Engineer: The target is a Crp/Fnr family transcriptional regulator from a Caldilineaceae bacterium: MKRVYRRGELIVIAPDAVLEIEQGVVIKTVIHLDGAEVLLGFHGAGQIITPHPEDSCHIQLCAHTEVHAQIVSWRAAGQMAELPNRLRAQIWQQEAWAAMQARPAYEERLLGILSLLAEQFGHPHQDGALIDLRITHQQLASAIGATRTTVTRLLSDLRRRQLITTQGSGNQERICLHQAPHSLHI

The starting design is a 64-residue minibinder: MKITKKEKEEKKKWKKRLKRVLKSYRAENRQFISLAKKNGFDELVKFIMEEVPVIFKEAMEKLE

The two are predicted to dock like this:
């Protein structure tokens, strides 16, 4: 069944179904019992989203951009020819994201997260990769366990050190990662 | 170098939250194993059973 989700729309998936993203980006966040939010990543075209099987955490899915998707059963998903390659890559990405979040210093977490986003959504730029994804400072804060103010300060410091540049302003801001590590050692 | 009691507590909370997320990924991976077995995706089953636990263990150790 084909669906179109508007930017900002919450996405709910039935327990026996999966969502195949054809176009756009879905943001995945866990909300813990104490109300804290942890950003788990962004899902783009070609990825599938499954219902979370255990409820020790509340998973929230939101259309980060306009999303075009197909809802399929678990059985139909298993018949997709590309499923093994998609799941392998997707599982690897999920583990890499968690590994970056586990780094001890906020700057290490932030640079790690930006590097993964550059791999997933980056376009070549002269000194690195322009991340073709609008990401708020609050979203980055949820990704690294920091305050929004701390992320803003970290980004200013990285810009001063020429490790990043930014294009646009406000909700149109995009980050260009310079001298980004192009390999993830997991 | 001196960190506050509040900063130490916040680091512990963050590590605990990530451990819960990684544990939830383990449960999700069992669903993928079941799907892969039903459809004969033997290399995917092998990847999830043999390689992912290594990645998962290393991520959990970093949370120590």

How does it sit?

Analyst: The binder's first helix runs from Trp14, near target Gln101 and Ile144, to Phe32 and Leu35, beside target Trp74. Its second helix lies along target Leu87, Ile91 and Trp92. All structures and outcomes here are computed, with no experiment behind them.

Engineer: Take binder isoleucine 48 to glutamine. It rests against target Ile91.

Analyst: That is predicted to be strongly deleterious. Glutamine still reaches Ile91, but binder Phe32 loses it. A polar amide probably suits this hydrophobic patch poorly.

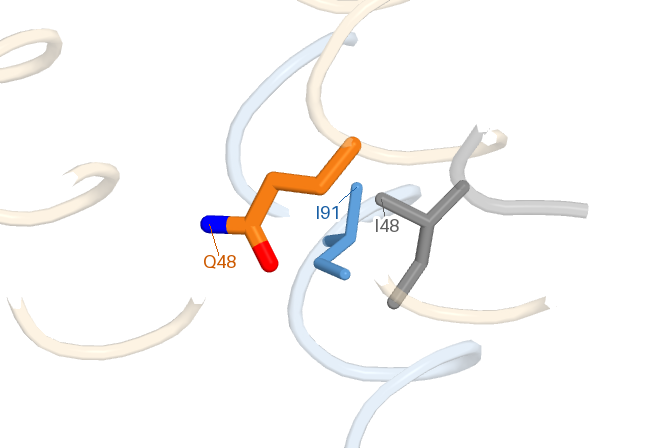
Isoleucine 48 to glutamine beside Ile91, with the old side chain gray, the new orange and target residues blue. In every panel, a dashed line is a polar contact in that particular model; a bond that most other predictions lack is treated as absent in the text.

Engineer: What about arginine 17 to methionine, leucine 44 to methionine and isoleucine 55 to leucine? Arg17 forms a salt bridge with target Asp34, Leu44 meets target Pro84, Leu87 and Arg88, and Ile55 meets target Trp92, Glu95 and Ile186.

Analyst: The mutant underperforms badly in silico. Met44 keeps its partners, but Met17 loses the bridge and Leu55 retains only Glu95. The blame can't be divided.

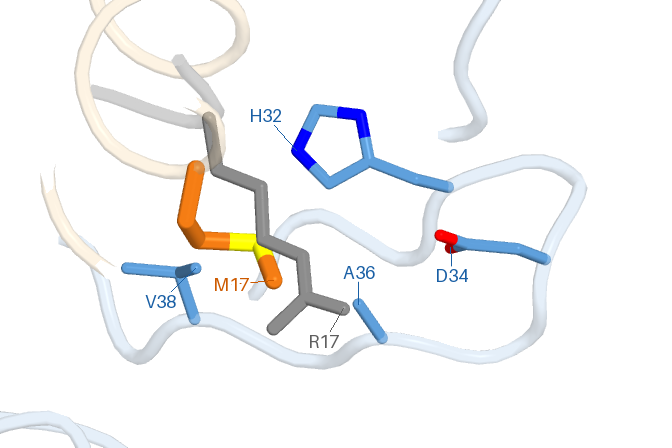
Arginine 17 to methionine, with target His32, Asp34 and Val38.

Engineer: And glutamate 28 to lysine with glutamate 51 to tyrosine? They respectively hydrogen-bond to target Thr50 and pair with target Arg88.

Analyst: It is predicted to bind worse. Tyr51 finds no lasting partner. The new lysine bonds to target Thr50 and His52 but approaches the target's own Lys28, so repulsion may contribute.

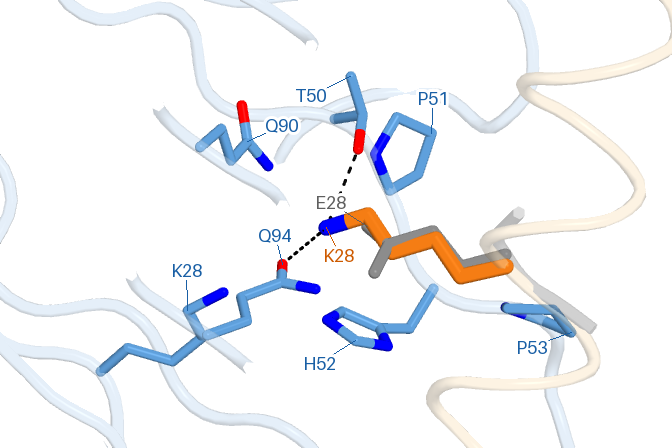
Glutamate 28 to lysine, with target Lys28, Thr50 and His52.

Engineer: Phenylalanine 32 to leucine, with lysine 62 to arginine? Phe32 spans target Thr50, Trp74, Leu87 and Ile91, while Lys62 grazes target Ala99 and Ala102.

Analyst: The pair is computed to be unfavorable. Arg62 stays peripheral and Leu32 reaches only Ile91, suggesting an underfilled pocket.

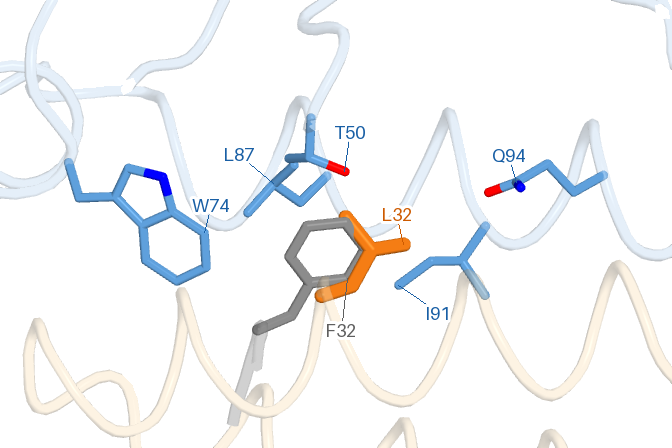
Phenylalanine 32 to leucine, with target Thr50, Trp74, Leu87 and Ile91.

Engineer: Suppose we combine arginine 17 to lysine, at the Asp34 bridge, with leucine 44 to valine, beside Arg88.

Analyst: That underperforms in silico. Lys17 loses target Asp34 and His32, and the shorter Val44 loses Arg88. Either could matter.

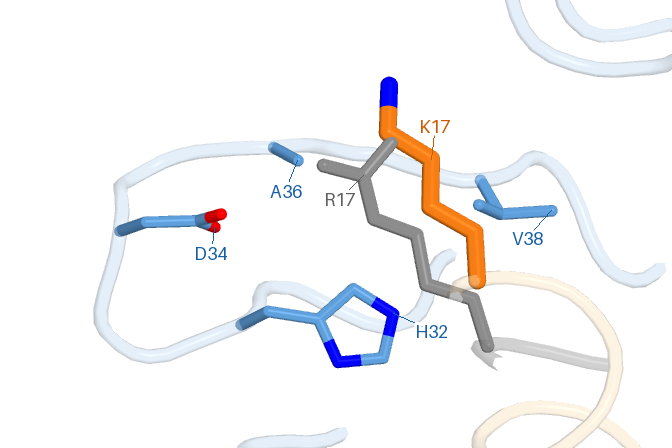
Arginine 17 to lysine, with target His32, Asp34 and Val38.

Engineer: How about arginine 17 to phenylalanine alone? Besides Asp34, the arginine touches target His32, Ala36 and Val38.

Analyst: It is predicted to be neutral, so the starting design stays. The ring lies against target Val38, Gln101 and Ala143 to Gly145, while binder Trp14 shifts. New packing may offset the lost bridge.

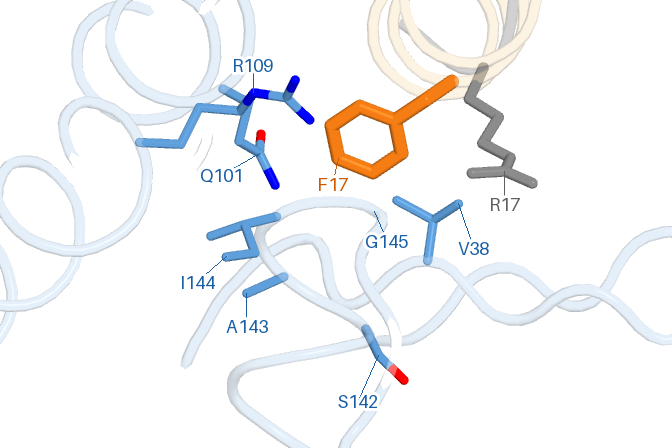
Arginine 17 to phenylalanine near target Val38 and Ile144, with the old binder overlaid on the new pose.

Engineer: Tryptophan 14 to histidine? It contacts target Val38, Arg109 and Ala143 to Gly145, and bonds to Gln101's backbone.

Analyst: This outperforms in silico and becomes the best design so far. His14 bonds to the target backbone at both Gln101 and Arg103. Binder Glu10 gains a bond to target Tyr106, and binder Arg17 reaches Ala143 and Ile144, perhaps using room the smaller ring frees. The Glu51 bridge to target Arg88 disappears, so it seems dispensable.

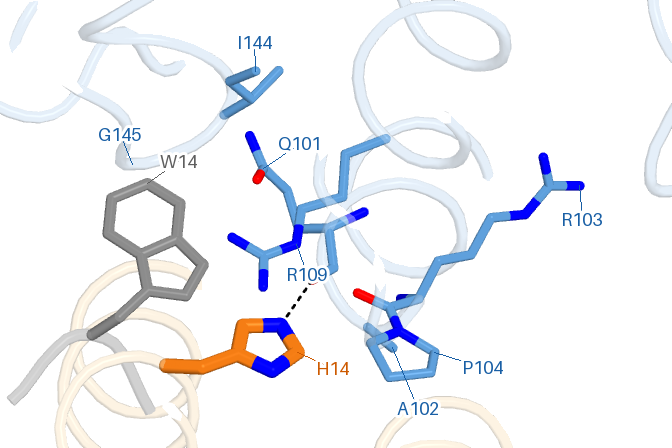
Tryptophan 14 to histidine, with target Gln101, Arg103 and Arg109.

Engineer: From there, tyrosine 25 to lysine and leucine 44 to alanine? Tyr25 lies against target Gln94 and Leu40, bonding to the latter's backbone. Leu44 covers target Pro84 and Leu87.

Analyst: The mutant is predicted to bind far worse. No reliable pose emerges, so new contacts are unknown. Losing packing from both helices is a plausible cause.

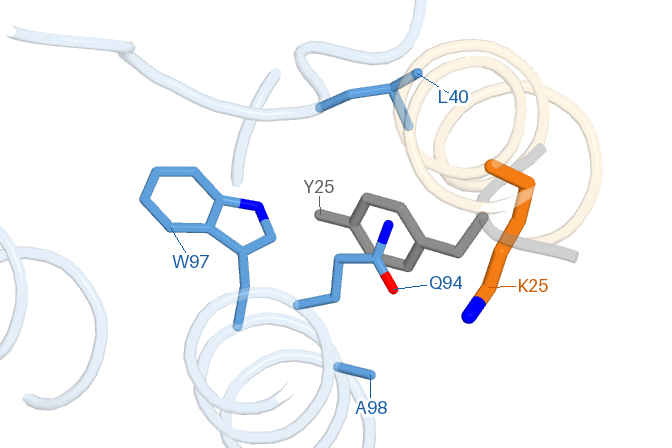
Tyrosine 25 to lysine near target Leu40 and Gln94, with the mutant overlaid on the earlier pose.

Engineer: Arginine 17 to tyrosine? Arg17 now meets target Val38, Ile144 and Gly145, and bonds to Gln101 and the backbone of Ser142 and Ala143.

Analyst: That is computed to make little difference, and Arg17 stays. Tyrosine keeps the packing and the bonds to Gln101 and Ala143, apparently doing much the same job.

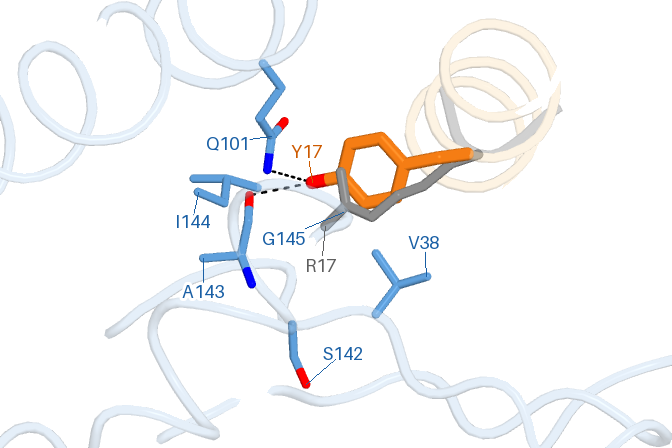
Arginine 17 to tyrosine, with target Val38, Gln101 and Ala143.

Engineer: Consider phenylalanine 41 to leucine, isoleucine 55 to glutamate and leucine 63 to asparagine. Phe41, in the loop, covers target Gly78, Leu83 and Pro84. Ile55 meets target Trp92 and Glu95, and Leu63 brushes target Ala102.

Analyst: Together they are computed to be highly unfavorable. Leu41 only skims Leu83, and the others lose steady contact. Lost hydrophobic cover and added negative charge near Glu95 could both contribute.

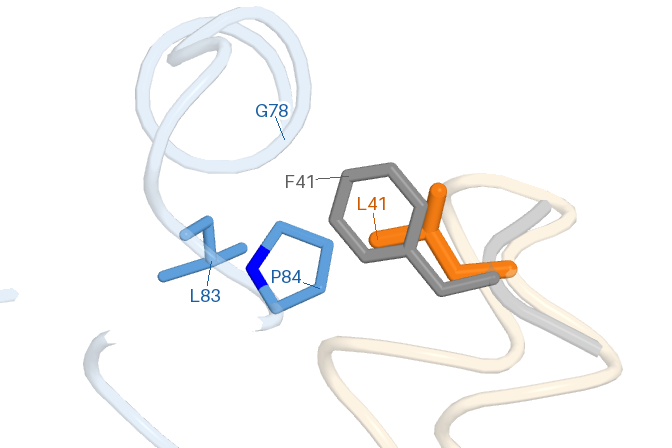
Phenylalanine 41 to leucine, with target Gly78, Leu83 and Pro84.

Engineer: Arginine 20 to lysine, with leucine 63 to methionine? Arg20 touches target His32 and pairs with Asp34, while Leu63 is marginal.

Analyst: The combination is predicted to be deleterious. Met63 settles against target Ala102, and Lys20 keeps His32 but loses Asp34. That loss may contribute, though it isn't isolated.

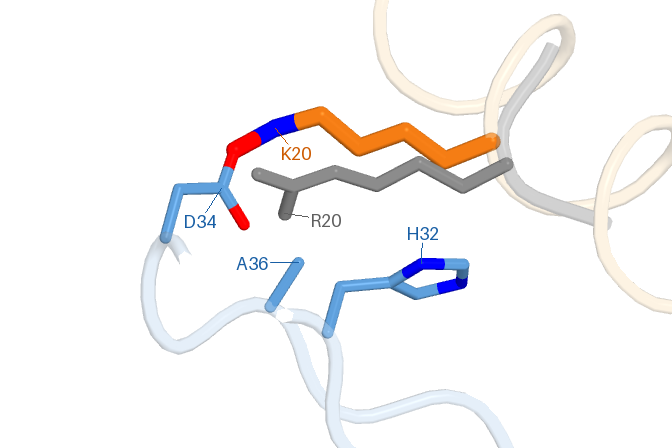
Arginine 20 to lysine, with target His32 and Asp34.

Engineer: What of arginine 20 to isoleucine with glutamine 31 to tyrosine? Gln31 meets target Thr50, Pro53 and Trp74, and bonds to Pro51's backbone.

Analyst: It performs about equally in silico and isn't kept. Ile20 also loses Asp34 but adds target Val30. Tyr31 bonds to Trp74 and the target backbone at Pro15 and Ala17. These gains may compensate, so the bridge isn't indispensable.

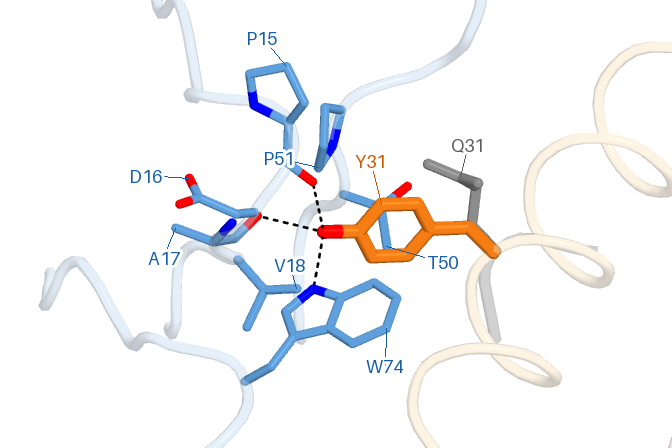
Glutamine 31 to tyrosine, with target Pro15, Ala17 and Trp74.

Engineer: Arginine 17 to leucine, glutamate 28 to threonine and phenylalanine 47 to tryptophan? Arg17 bonds around target Ala143, Glu28 now pairs with target Lys28 and bonds to Gln94, and Phe47 meets target Arg88 and Ile91.

Analyst: The set is predicted to be neutral and is left behind. Leu17 keeps packing without hydrogen bonds, Thr28 bonds to Lys28, and Trp47 adds target Trp92. Gains and losses may cancel.

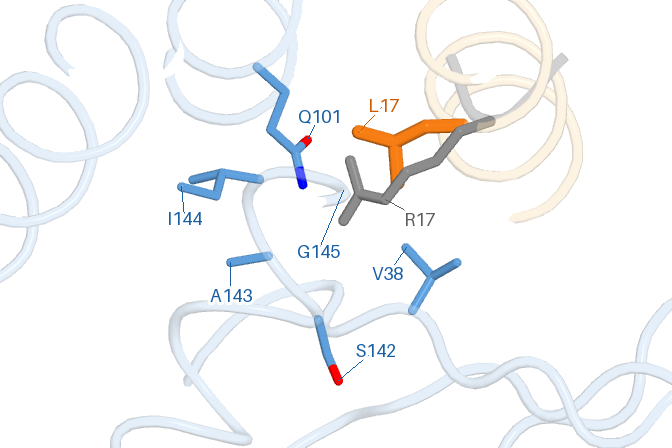
Arginine 17 to leucine, with target Val38, Ala143 and Ile144.

Engineer: Leucine 18 to tyrosine and leucine 35 to alanine? Leu18 sits against target Gln101 and Ala102, Leu35 against target Val18 and Trp74.

Analyst: Predicted binding is much worse. Tyr18 adds a bond to target Ala98's backbone, while Ala35 loses Val18. Crowding at 18 or a gap at 35 might explain it.

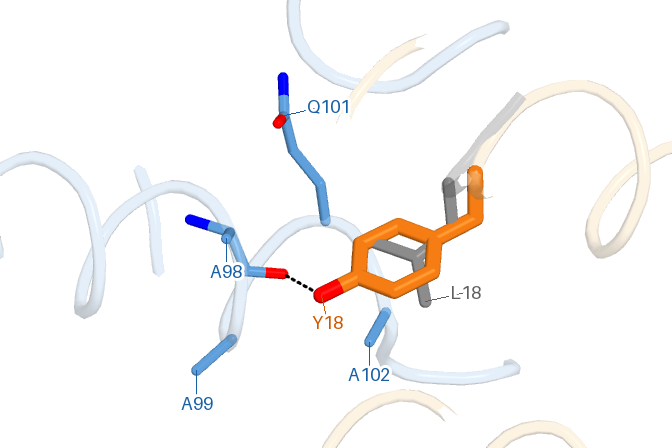
Leucine 18 to tyrosine, with target Ala98, Gln101 and Ala102.

Engineer: Glutamine 31 to methionine, lysine 38 to aspartate and isoleucine 55 to phenylalanine? Gln31 bonds to target Pro51, Lys38 touches target Trp74 near Arg75, and Ile55 meets Trp92 and Glu95.

Analyst: This is computed to be favorable, and all three enter the best design so far. Met31 lies across Thr50, Pro51, Pro53 and Trp74. Asp38 bonds to Trp74 and removes a positive charge beside Arg75. Phe55 trades Trp92 for target Ala99. Better packing and less repulsion are both plausible, but no substitution can claim the credit.

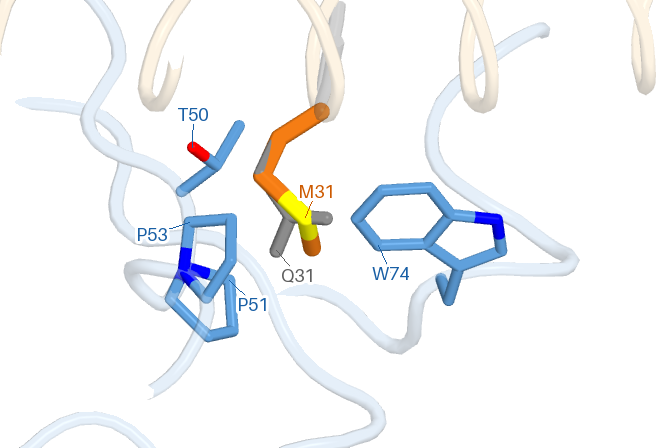
Glutamine 31 to methionine, with target Thr50, Pro51, Pro53 and Trp74.

Engineer: Now arginine 17 to phenylalanine with leucine 63 to alanine? Arg17 still bonds to target Gln101, Ser142 and Ala143, and Leu63 hardly reaches Ala102.

Analyst: The mutant is predicted to bind better, and both substitutions carry forward. Phe17 nestles among target Val38, Gln101 and Ala143 to Gly145, while Ala63 stays marginal. Phe17 was neutral earlier, so the changed surroundings, including His14, or Ala63 itself may matter.

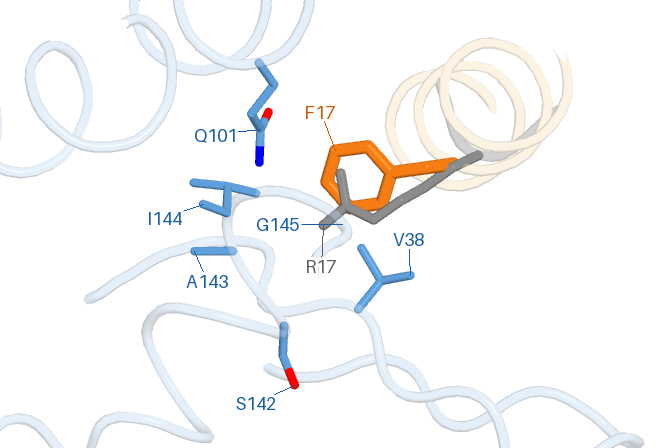
Arginine 17 to phenylalanine, with target Val38, Gln101 and Ile144.

Engineer: Phenylalanine 32 to tyrosine? It currently touches target Thr50, Leu87 and Ile91.

Analyst: It is computed to be neutral, so Phe32 remains. Tyrosine keeps those contacts and bonds to target Gln90, perhaps just repaying the cost of shedding water from its hydroxyl.

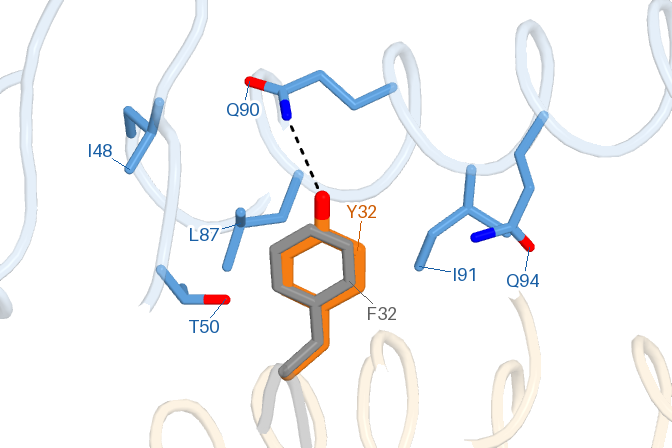
Phenylalanine 32 to tyrosine, with target Leu87, Gln90 and Ile91.

Engineer: And arginine 30 to isoleucine? It only grazes target Pro53.

Analyst: No real change is predicted, and Arg30 stays. Isoleucine makes no persistent contact, consistent with a position outside the main interface.

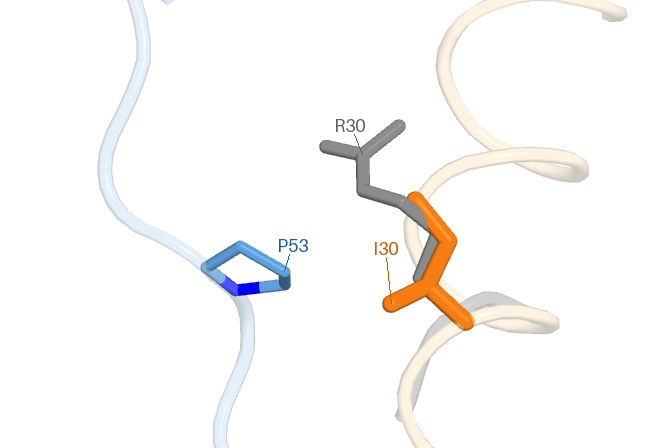
Arginine 30 to isoleucine, with target Pro53.

Engineer: Which design is best overall?

Analyst: The one with His14, Phe17, Met31, Asp38, Phe55 and Ala63, predicted to bind far better than the start, with a confidently modelled interface: MKITKKEKEEKKKHKKFLKRVLKSYRAENRMFISLAKDNGFDELVKFIMEEVPVFFKEAMEKAE

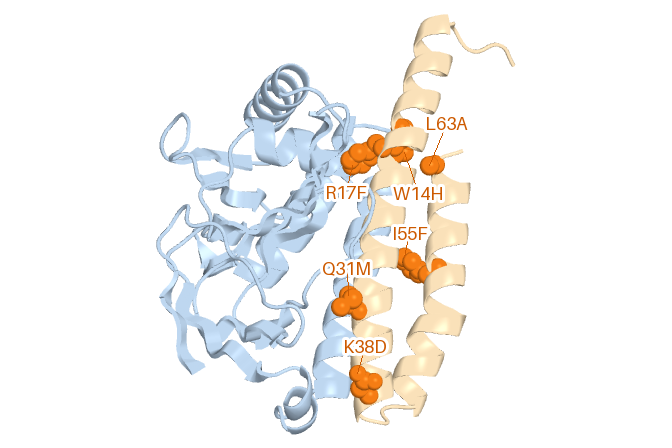
The final complex, with the target pale blue, the binder pale orange and changed side chains as orange spheres.

Engineer: So what does this target want?

Analyst: The predictions favor a hydrophobic center, with binder Ile48 and an aromatic ring at 32 against target Ile91. They favor histidine at 14, bonding to the target backbone at Gln101 and Arg103. Position 17 accepts several side chains, with phenylalanine in the best design.

Evidence from combined substitutions is less certain. It supports keeping binder Leu18, Tyr25, Leu35, Phe41 and Leu44 for packing, with Met31 and Asp38 beside target Trp74 and Phe55 near target Ala99.

The predictions disfavor a polar amide at 48 and, more tentatively, smaller side chains at those packing positions, lysine near target Lys28 or Arg75, and acid near target Glu95. An extra hydrogen bond alone doesn't ensure better predicted binding.